The target was a bacterial polymerase beta nucleotidyltransferase domain-containing protein.

Target sequence: MIHWGPAASNFYGIIEAMGIKGKYENLPPLPSNIRERLKNLREVFERNGVFLAYFFGSFLEREDAEDIDIAVLGGDYFNLLEELKEYLGTERIDLLDLLAVSPFSACHILKTGKLIYSRGKDIENNYEMKIIRECCDLDVLRKKQMELIKEEFYGV

Starting minibinder: MVEGLKKITKALYNFTSSVYDATTDKDVKDASEDALEILALIYDLLDEKGDNLTEKDYKKLALASSILGNDMEFIYYAYVKPQ

Predicted starting complex, target first:
């Protein structure tokens, strides 16, 4: 279910995201002690088979952030999301599977996010090196893709 | 049907243009610039052909949509989510 192709889901998701600030409009706000609860997530990640977890998004930058964005490598997406909501006492959680996004998006999250759980340093280092390499390779390919699309549209 | 696609393409163009103008992140700016170029190509094809899209035109749109999808995914996670 969470493994749908990123291009199709992102197109529809972007259209909805133009109104996404209203997505949680009718939900209770984050609990006042949310930042204390977030310090105790290790057991939730471990029992759900998570290898790595990162915070990302506005929650890192602003005290008034309305939702919590967590990216994970591994785990059972729907069980993990349900347990996070129950443990944190809020429905305002966006859970991202790092395997469901392109290397550009994963690389950005690794660069700007905050690692909050790691099952081991070797797993952490290996994954980060893999994504960095893939992101660099994709950057090169990207320039060729833009040339290709122009040739296809103009055909000369 | 083509008028609906033109509306969606124009809406995405306007959104992406706003991201391009607002962002200070070089990677988001680069992705937005590429996406704007692709969206303009898609819009121009739809406007030129109207209801006369050929099989070759649909193949162009499929390629453009795939590449655009990656840019929009990146913009979503790198710009929209942090907002």
């Amino acid at each position: 279910m969470i493994h749908w192709g990123p291009a199709a889901s992102n197109f529809y998701g972007i259209i909805e995201a133009m109104g996404i600030k209203g997505k949680y409009e009718n939900l209770p706000p984050l609990p006042s002690n949310i930042r204390e609860r977030l310090k105790n997530l290790r057991e939730v990640f471990e029992r759900n088979g998570v290898f790595l977890a990162y915070f990302f998004g506005s929650f890192l930058e602003r005290e008034d952030a309305e939702d919590i964005d967590i990216a994970v490598l591994g785990g059972d997406y729907f069980n993990l999301l349900e347990e996070l909501k129950e443990y944190l006492g809020t429905e305002r959680i966006d859970l991202l599977d790092l395997l469901a996004v392109s290397p550009f998006s994963a690389c950005h999250i690794l660069k700007t996010g905050k690692l909050i759980y790691s099952r081991g340093k070797d797993i952490e280092n290996n994954y980060e090196m893999k994504i960095i390499r893939e992101c660099c390779d994709l950057d090169v390919l990207r320039k060729k893709q833009m040339e290709l699309i122009k040739e296809e549209f103009y055909g000369v | 049907m083509v008028e609906g696609l033109k509306k969606i393409t124009k809406a995405l163009y306007n959104f992406t243009s706003s991201v391009y103008d607002a962002t200070t992140d070089k990677d988001v700016k680069d992705a937005s610039e590429d996406a704007l170029e692709i969206l303009a190509l898609i819009y121009d094809l739809l406007d030129e052909k109207g209801d006369n899209l050929t099989e070759k035109d649909y193949k162009k749109l499929a390629l453009a949509s795939s590449i655009l999808g990656n840019d929009m995914e990146f913009i979503y996670y790198a710009y929209v989510k942090p907002q």

All structures and binding outcomes here were computed rather than measured, with each design judged by its predicted interface.

## Trial 1: D71E and F74Y

Both substitutions lay in the binder's third helix, where D71 formed a salt bridge with target R142 and F74 rested against target F104 and H108. Predicted affinity rose, and this variant replaced the starting design as the reference, the best design so far.

E71 kept the bridge and added a hydrogen bond to target Q145, while Y74 kept the same aromatic partners. Glutamate's longer reach may have helped, but the pose also shifted, and neither substitution was tested alone.

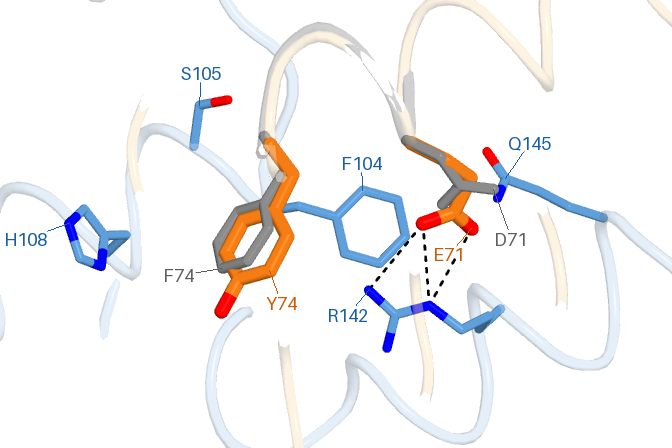
D71E and F74Y near target F104, H108, R142 and Q145, with old side chains in gray, new ones in orange and target residues in blue. These views use one predicted model apiece and draw its polar contacts as dashes; the text counts only contacts that most of the models share.

## Trial 2: L63A and A78T

In helix 3, binder L63 lay against target L148, I149 and E152, and A78 touched target H108. The pair was disfavored by the calculation and dropped.

T78 still met H108, but A63 only grazed I149. Shortening leucine to a methyl group probably left a nonpolar surface uncovered, although threonine may have contributed.

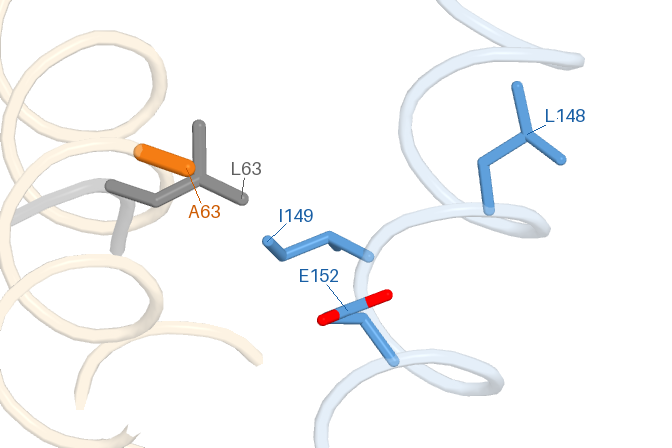
L63A beside target L148, I149 and E152.

## Trial 3: D30Y

Binder D30, in helix 2, sat close to the like charge of target D139. With tyrosine there, predicted affinity was about the same, so the aspartate stayed.

Y30 merely brushed target R142. Removing a possible repulsion brought no net gain, perhaps because the ring found little to rest on.

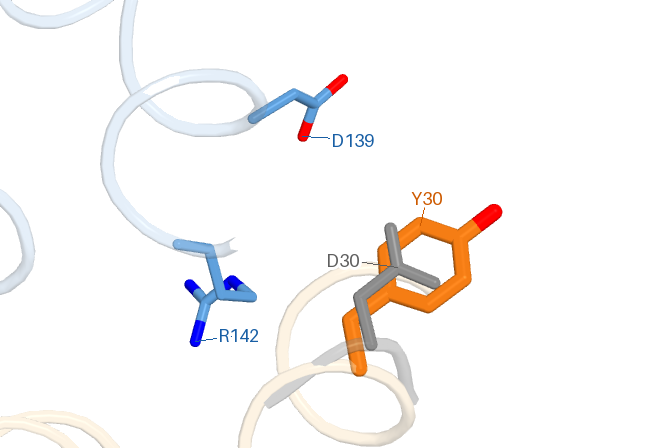
D30Y near target D139 and R142.

## Trial 4: F15M

In the binder's first helix, F15 touched target F11 and Y12. Methionine was predicted to be tolerated, without a gain, and the reference stood.

The pose shifted, and M15 met target M18 instead. Such an easy exchange of partners suggested that this contact was not specific.

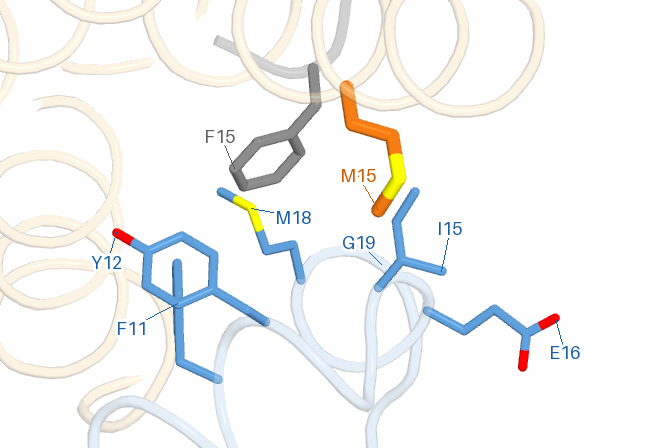
F15M near target F11, Y12 and M18.

## Trial 5: I67T and E71W

On helix 3, binder I67 contacted target Q145 and I149, while E71 paired with target R142 and hydrogen-bonded to Q145. The variant scored below the reference and was set aside.

T67 kept its neighbors but offered less nonpolar surface. W71 leaned on target F104 and R142, giving up the salt bridge and the hydrogen bond. Either loss could have explained the decline.

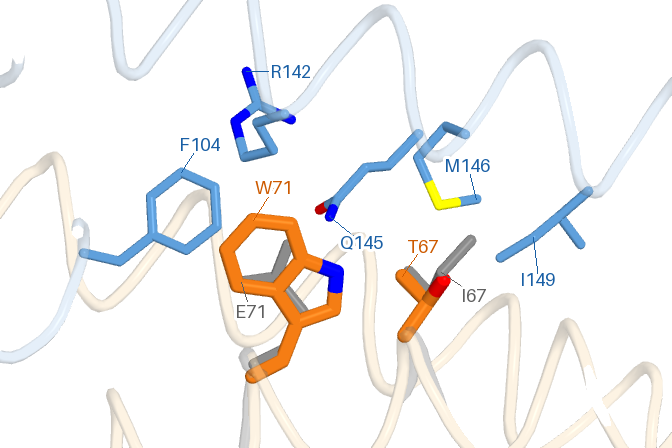
I67T and E71W among target F104, R142, Q145 and I149.

## Trial 6: E37D and Y77Q

Binder E37, in helix 2, lay on target M146 and formed a salt bridge with target K150. Y77, in helix 3, contacted target F56 and L96 and made a backbone hydrogen bond to H108. The predicted effect was negative, and neither substitution was kept.

D37 lost the bridge and scarcely reached M146, while Q77 made only glancing contacts. Aspartate was probably too short and glutamine too polar for their sites, though the two effects could not be separated.

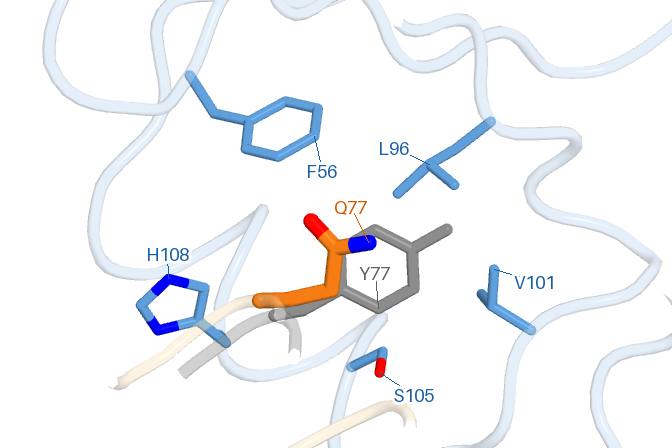
Y77Q near target F56, L96, S105 and H108.

## Trial 7: I38V and Y76D

Binder I38, in helix 2, nestled against target M146 and I149, and Y76, in helix 3, touched target I20. Predicted affinity fell sharply, and the variant was discarded.

The complex could not be modelled with confidence, so no new contacts could be read. Valine removed a carbon from a hydrophobic contact, and aspartate put a charge where a ring had met a nonpolar side chain. Either or both may have been responsible.

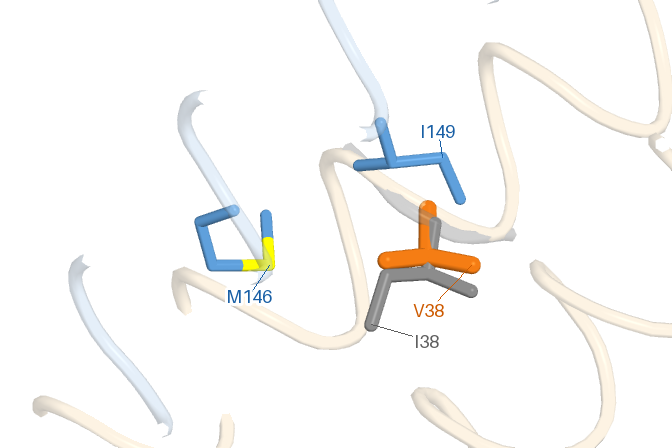
I38V beside target M146 and I149.

## Trial 8: E71R

This substitution reversed the charge of binder E71, the partner of target R142 and Q145. The calculation favored it, and it became the reference.

R71 lay along R142, hydrogen-bonded to its backbone and retained a hydrogen bond to Q145. Elsewhere, binder D30 came into contact with R142. Arginine's length and hydrogen-bond donors apparently outweighed the lost salt bridge, perhaps because binder D34 already supplied R142 with an opposite charge.

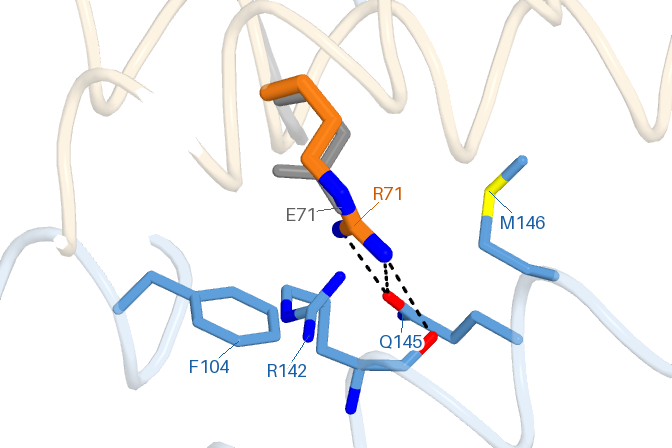
E71R near target F104, R142, Q145 and M146.

## Trial 9: L12Y and R71E

Binder L12, in helix 1, had no consistent target partner, whereas R71 engaged target R142 and Q145. Together the substitutions were predicted to be damaging, and the reference held.

In a shifted pose, Y12 of the binder reached target M18. E71 regained its bridge to R142 but not its bond to Q145, and binder D34 lost its own bridge to R142. This agreed with the earlier preference for arginine, although L12Y may also have mattered.

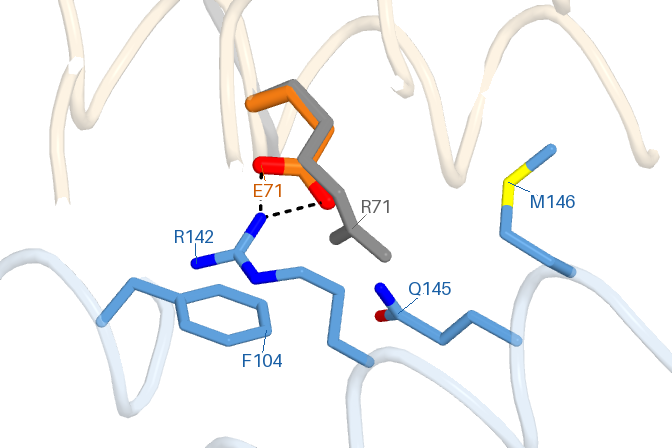
R71E near target F104, R142, Q145 and M146.

## Trial 10: E73F

Binder E73, in helix 3, touched target V101 and S105 and hydrogen-bonded to S105 and to both the side chain and backbone of target S102. Phenylalanine lowered predicted affinity and was not retained.

The pose moved, and F73 settled against target L96, V101 and S105. Its ring could not replace the carboxylate's hydrogen bonds, which were probably worth more than the added nonpolar contact.

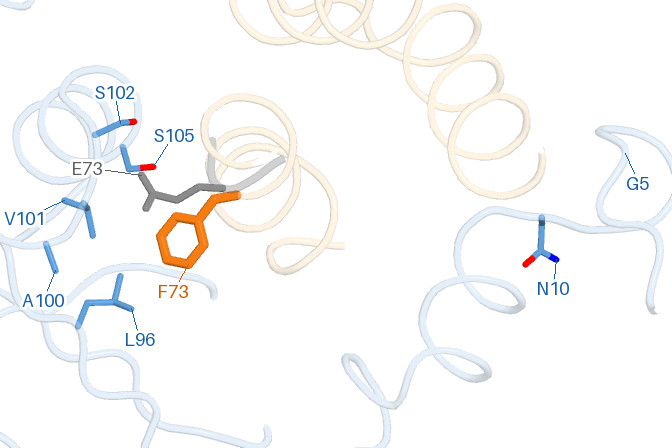
E73F among target L96, V101, S102 and S105.

## Trial 11: Y74W and P82G

Binder Y74 rested on target F104 and H108, while P82, in the C-terminal loop, made a backbone hydrogen bond to target R62. The variant scored level with the reference and was not adopted.

W74 kept F104 but exchanged H108 for target R142, and G82 only skimmed target S58 and R62. Position 74 seemed to accept a larger ring, unless opposing effects had canceled.

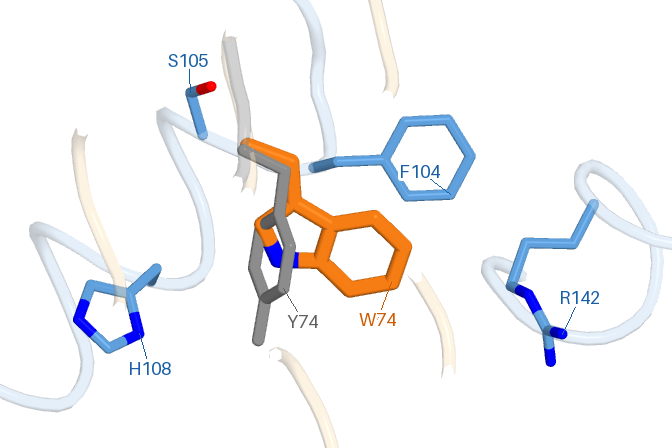
Y74W near target F104, H108 and R142.

## Trial 12: S18E

Binder S18, in helix 1, made no lasting contact with the target. The predicted effect of glutamate was neutral, leaving the reference unchanged.

E18 reached target N10 but formed no hydrogen bond or salt bridge, which may explain why the new contact added little.

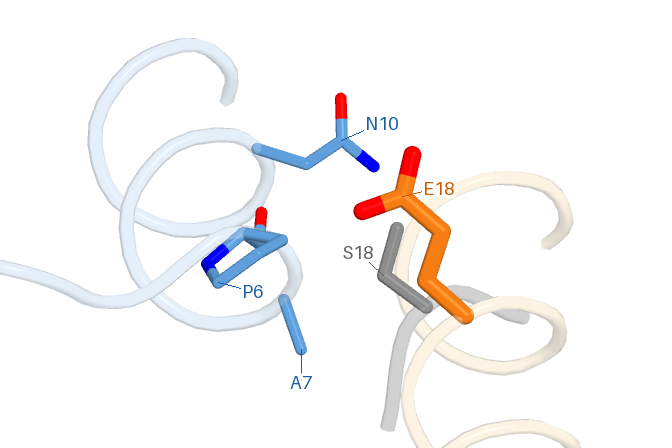
S18E near target P6, A7 and N10.

## Trial 13: D34Y and Y74R

In helix 2, binder D34 contacted target M146 and formed a salt bridge with R142. In helix 3, Y74 met target F104 and H108. The pair scored far below the reference and was rejected.

No reliable binding arrangement emerged. Tyrosine removed a countercharge for R142, while arginine replaced an aromatic ring with another positive charge in the same region. Both were plausible causes, but neither was isolated.

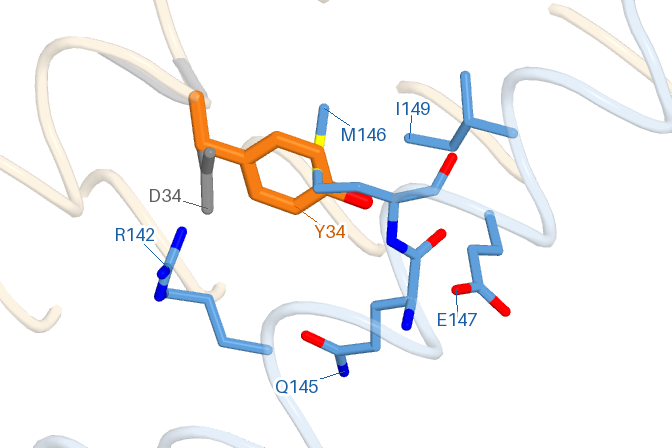
D34Y, overlaid on the reference's pose, near target R142, Q145 and M146.

## Trial 14: F15K and L41W

Binder F15 now touched target I14, A17 and M18, and L41, in helix 2, lay against target F153 and Y154. Predicted affinity hardly moved, so both original residues stayed.

The pose shifted, and K15 found no stable partner. W41 kept leucine's neighbors and spread onto target M146, I149 and K150. A gain there might have offset a loss at position 15, or both substitutions might have mattered little.

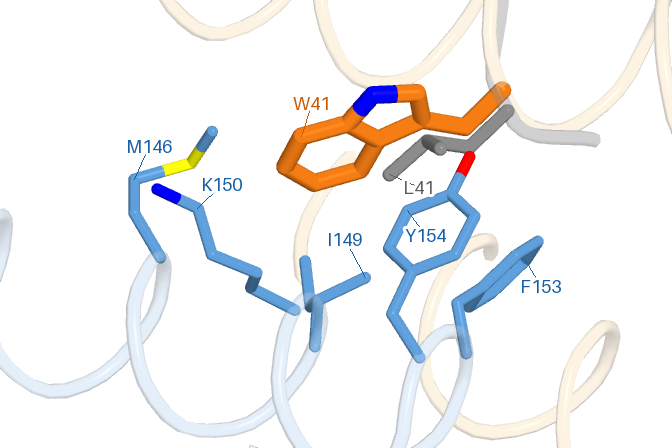
L41W among target M146, I149, K150, F153 and Y154.

## Trial 15: I8L and L12M

Neither I8 nor L12, both in the binder's first helix, consistently touched the target. The substitutions were predicted to be tolerated but offered no advantage and were not carried forward.

L8 and M12 likewise lacked steady partners, so these conservative swaps probably left the interface undisturbed.

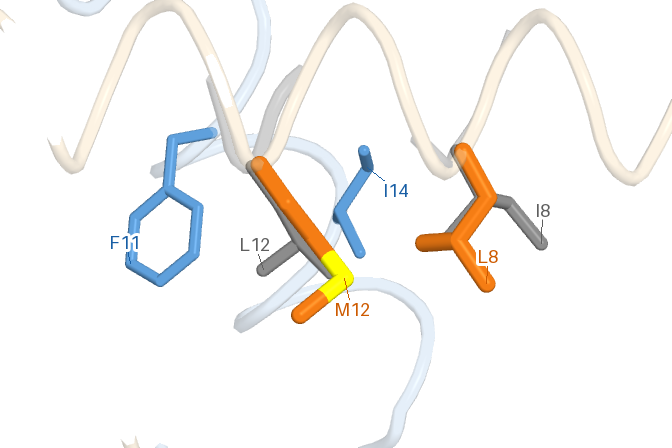
I8L and L12M with target F11 and I14.

## Trial 16: L41M and A64R

Binder L41 contacted target F153 and Y154, and A64, in helix 3, also touched F153. The calculation disfavored this combination, and the reference remained.

M41 met target I149, K150 and F153 but lost Y154, while R64 touched I149 and F153 and hydrogen-bonded to the backbone of I149. The pose shifted, and binder L45 and K60 both lost F153. Arginine may have crowded a space suited to alanine, though methionine could have shared the blame.

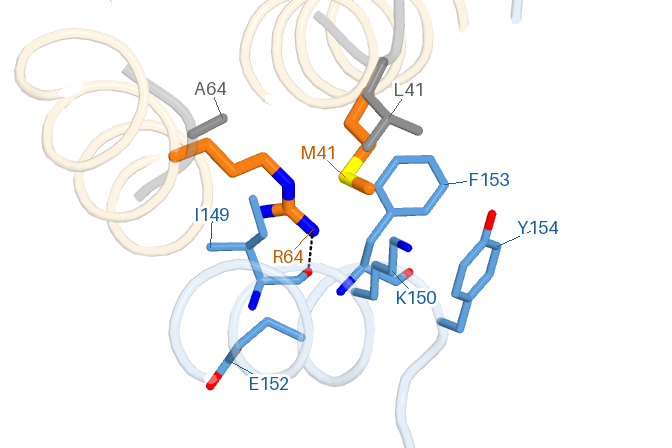
L41M and A64R around target I149, K150, F153 and Y154.

## Trial 17: N70I and Y77L

In helix 3, binder N70 touched target S102, while Y77 contacted target F56 and L96 and made a backbone hydrogen bond to H108. The pair was predicted to be advantageous and became the reference.

I70 kept S102 and added target F104. L77 preserved tyrosine's contacts, including the hydrogen bond, and also touched target S105. Isoleucine's nonpolar surface plausibly suited F104, and position 77 apparently needed no aromatic ring, but neither substitution could be credited alone.

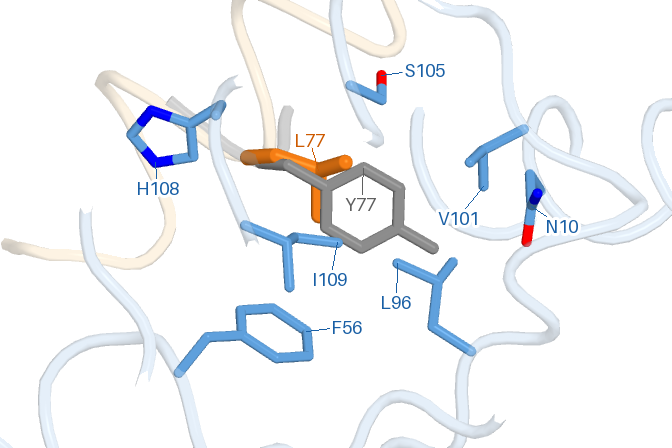
Y77L among target F56, L96, S105 and H108.

## The resulting design

The best design overall carried N70I, D71R, F74Y and Y77L, all in helix 3. Its predicted affinity was far above that of the starting design, and its interface was modelled with confidence.

Final sequence: MVEGLKKITKALYNFTSSVYDATTDKDVKDASEDALEILALIYDLLDEKGDNLTEKDYKKLALASSILGIRMEYIYLAYVKPQ

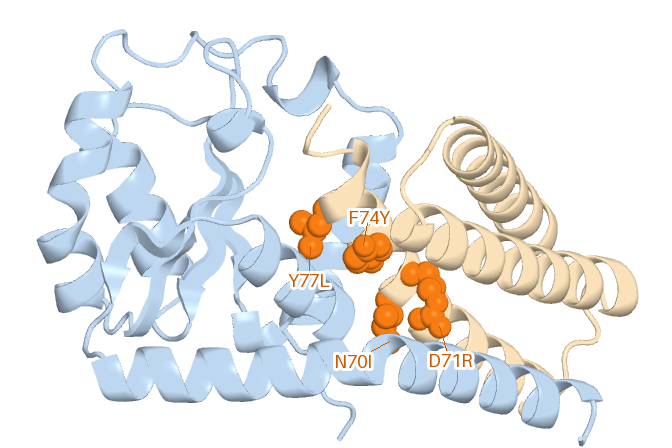
The whole final complex, with the target in pale blue, the binder in pale orange and the side chains that differ from the start as orange spheres.

## What the predictions favored

The modelled interface rested mainly on binder helices 2 and 3. The predictions favored nonpolar side chains at binder positions 38, 41, 63 and 67, with a small residue at 64, over the target's M146, L148, I149 and F153. Nearby, they favored isoleucine at 70 and an aromatic ring at 74 against target F104, and a hydrophobic residue at 77 against target F56 and L96. These preferences came from paired substitutions and were therefore tentative.

The clearest evidence concerned polar contacts. Binder position 71 preferred arginine to glutamate beside target R142 and Q145, and position 73 preferred hydrogen-bonding glutamate to phenylalanine at target S102 and S105. The best design also kept salt bridges from binder D30 and D34 to target R142, from E37 to target K150, and from K81 to target D69 and D94, although D30 proved replaceable and K81 was never varied.

The calculations argued against shrinking the central hydrophobic residues, making them polar, crowding position 64, or trading established hydrogen bonds and salt bridges for aromatic bulk. No variant involving helix 1 raised predicted affinity, even when it added contacts.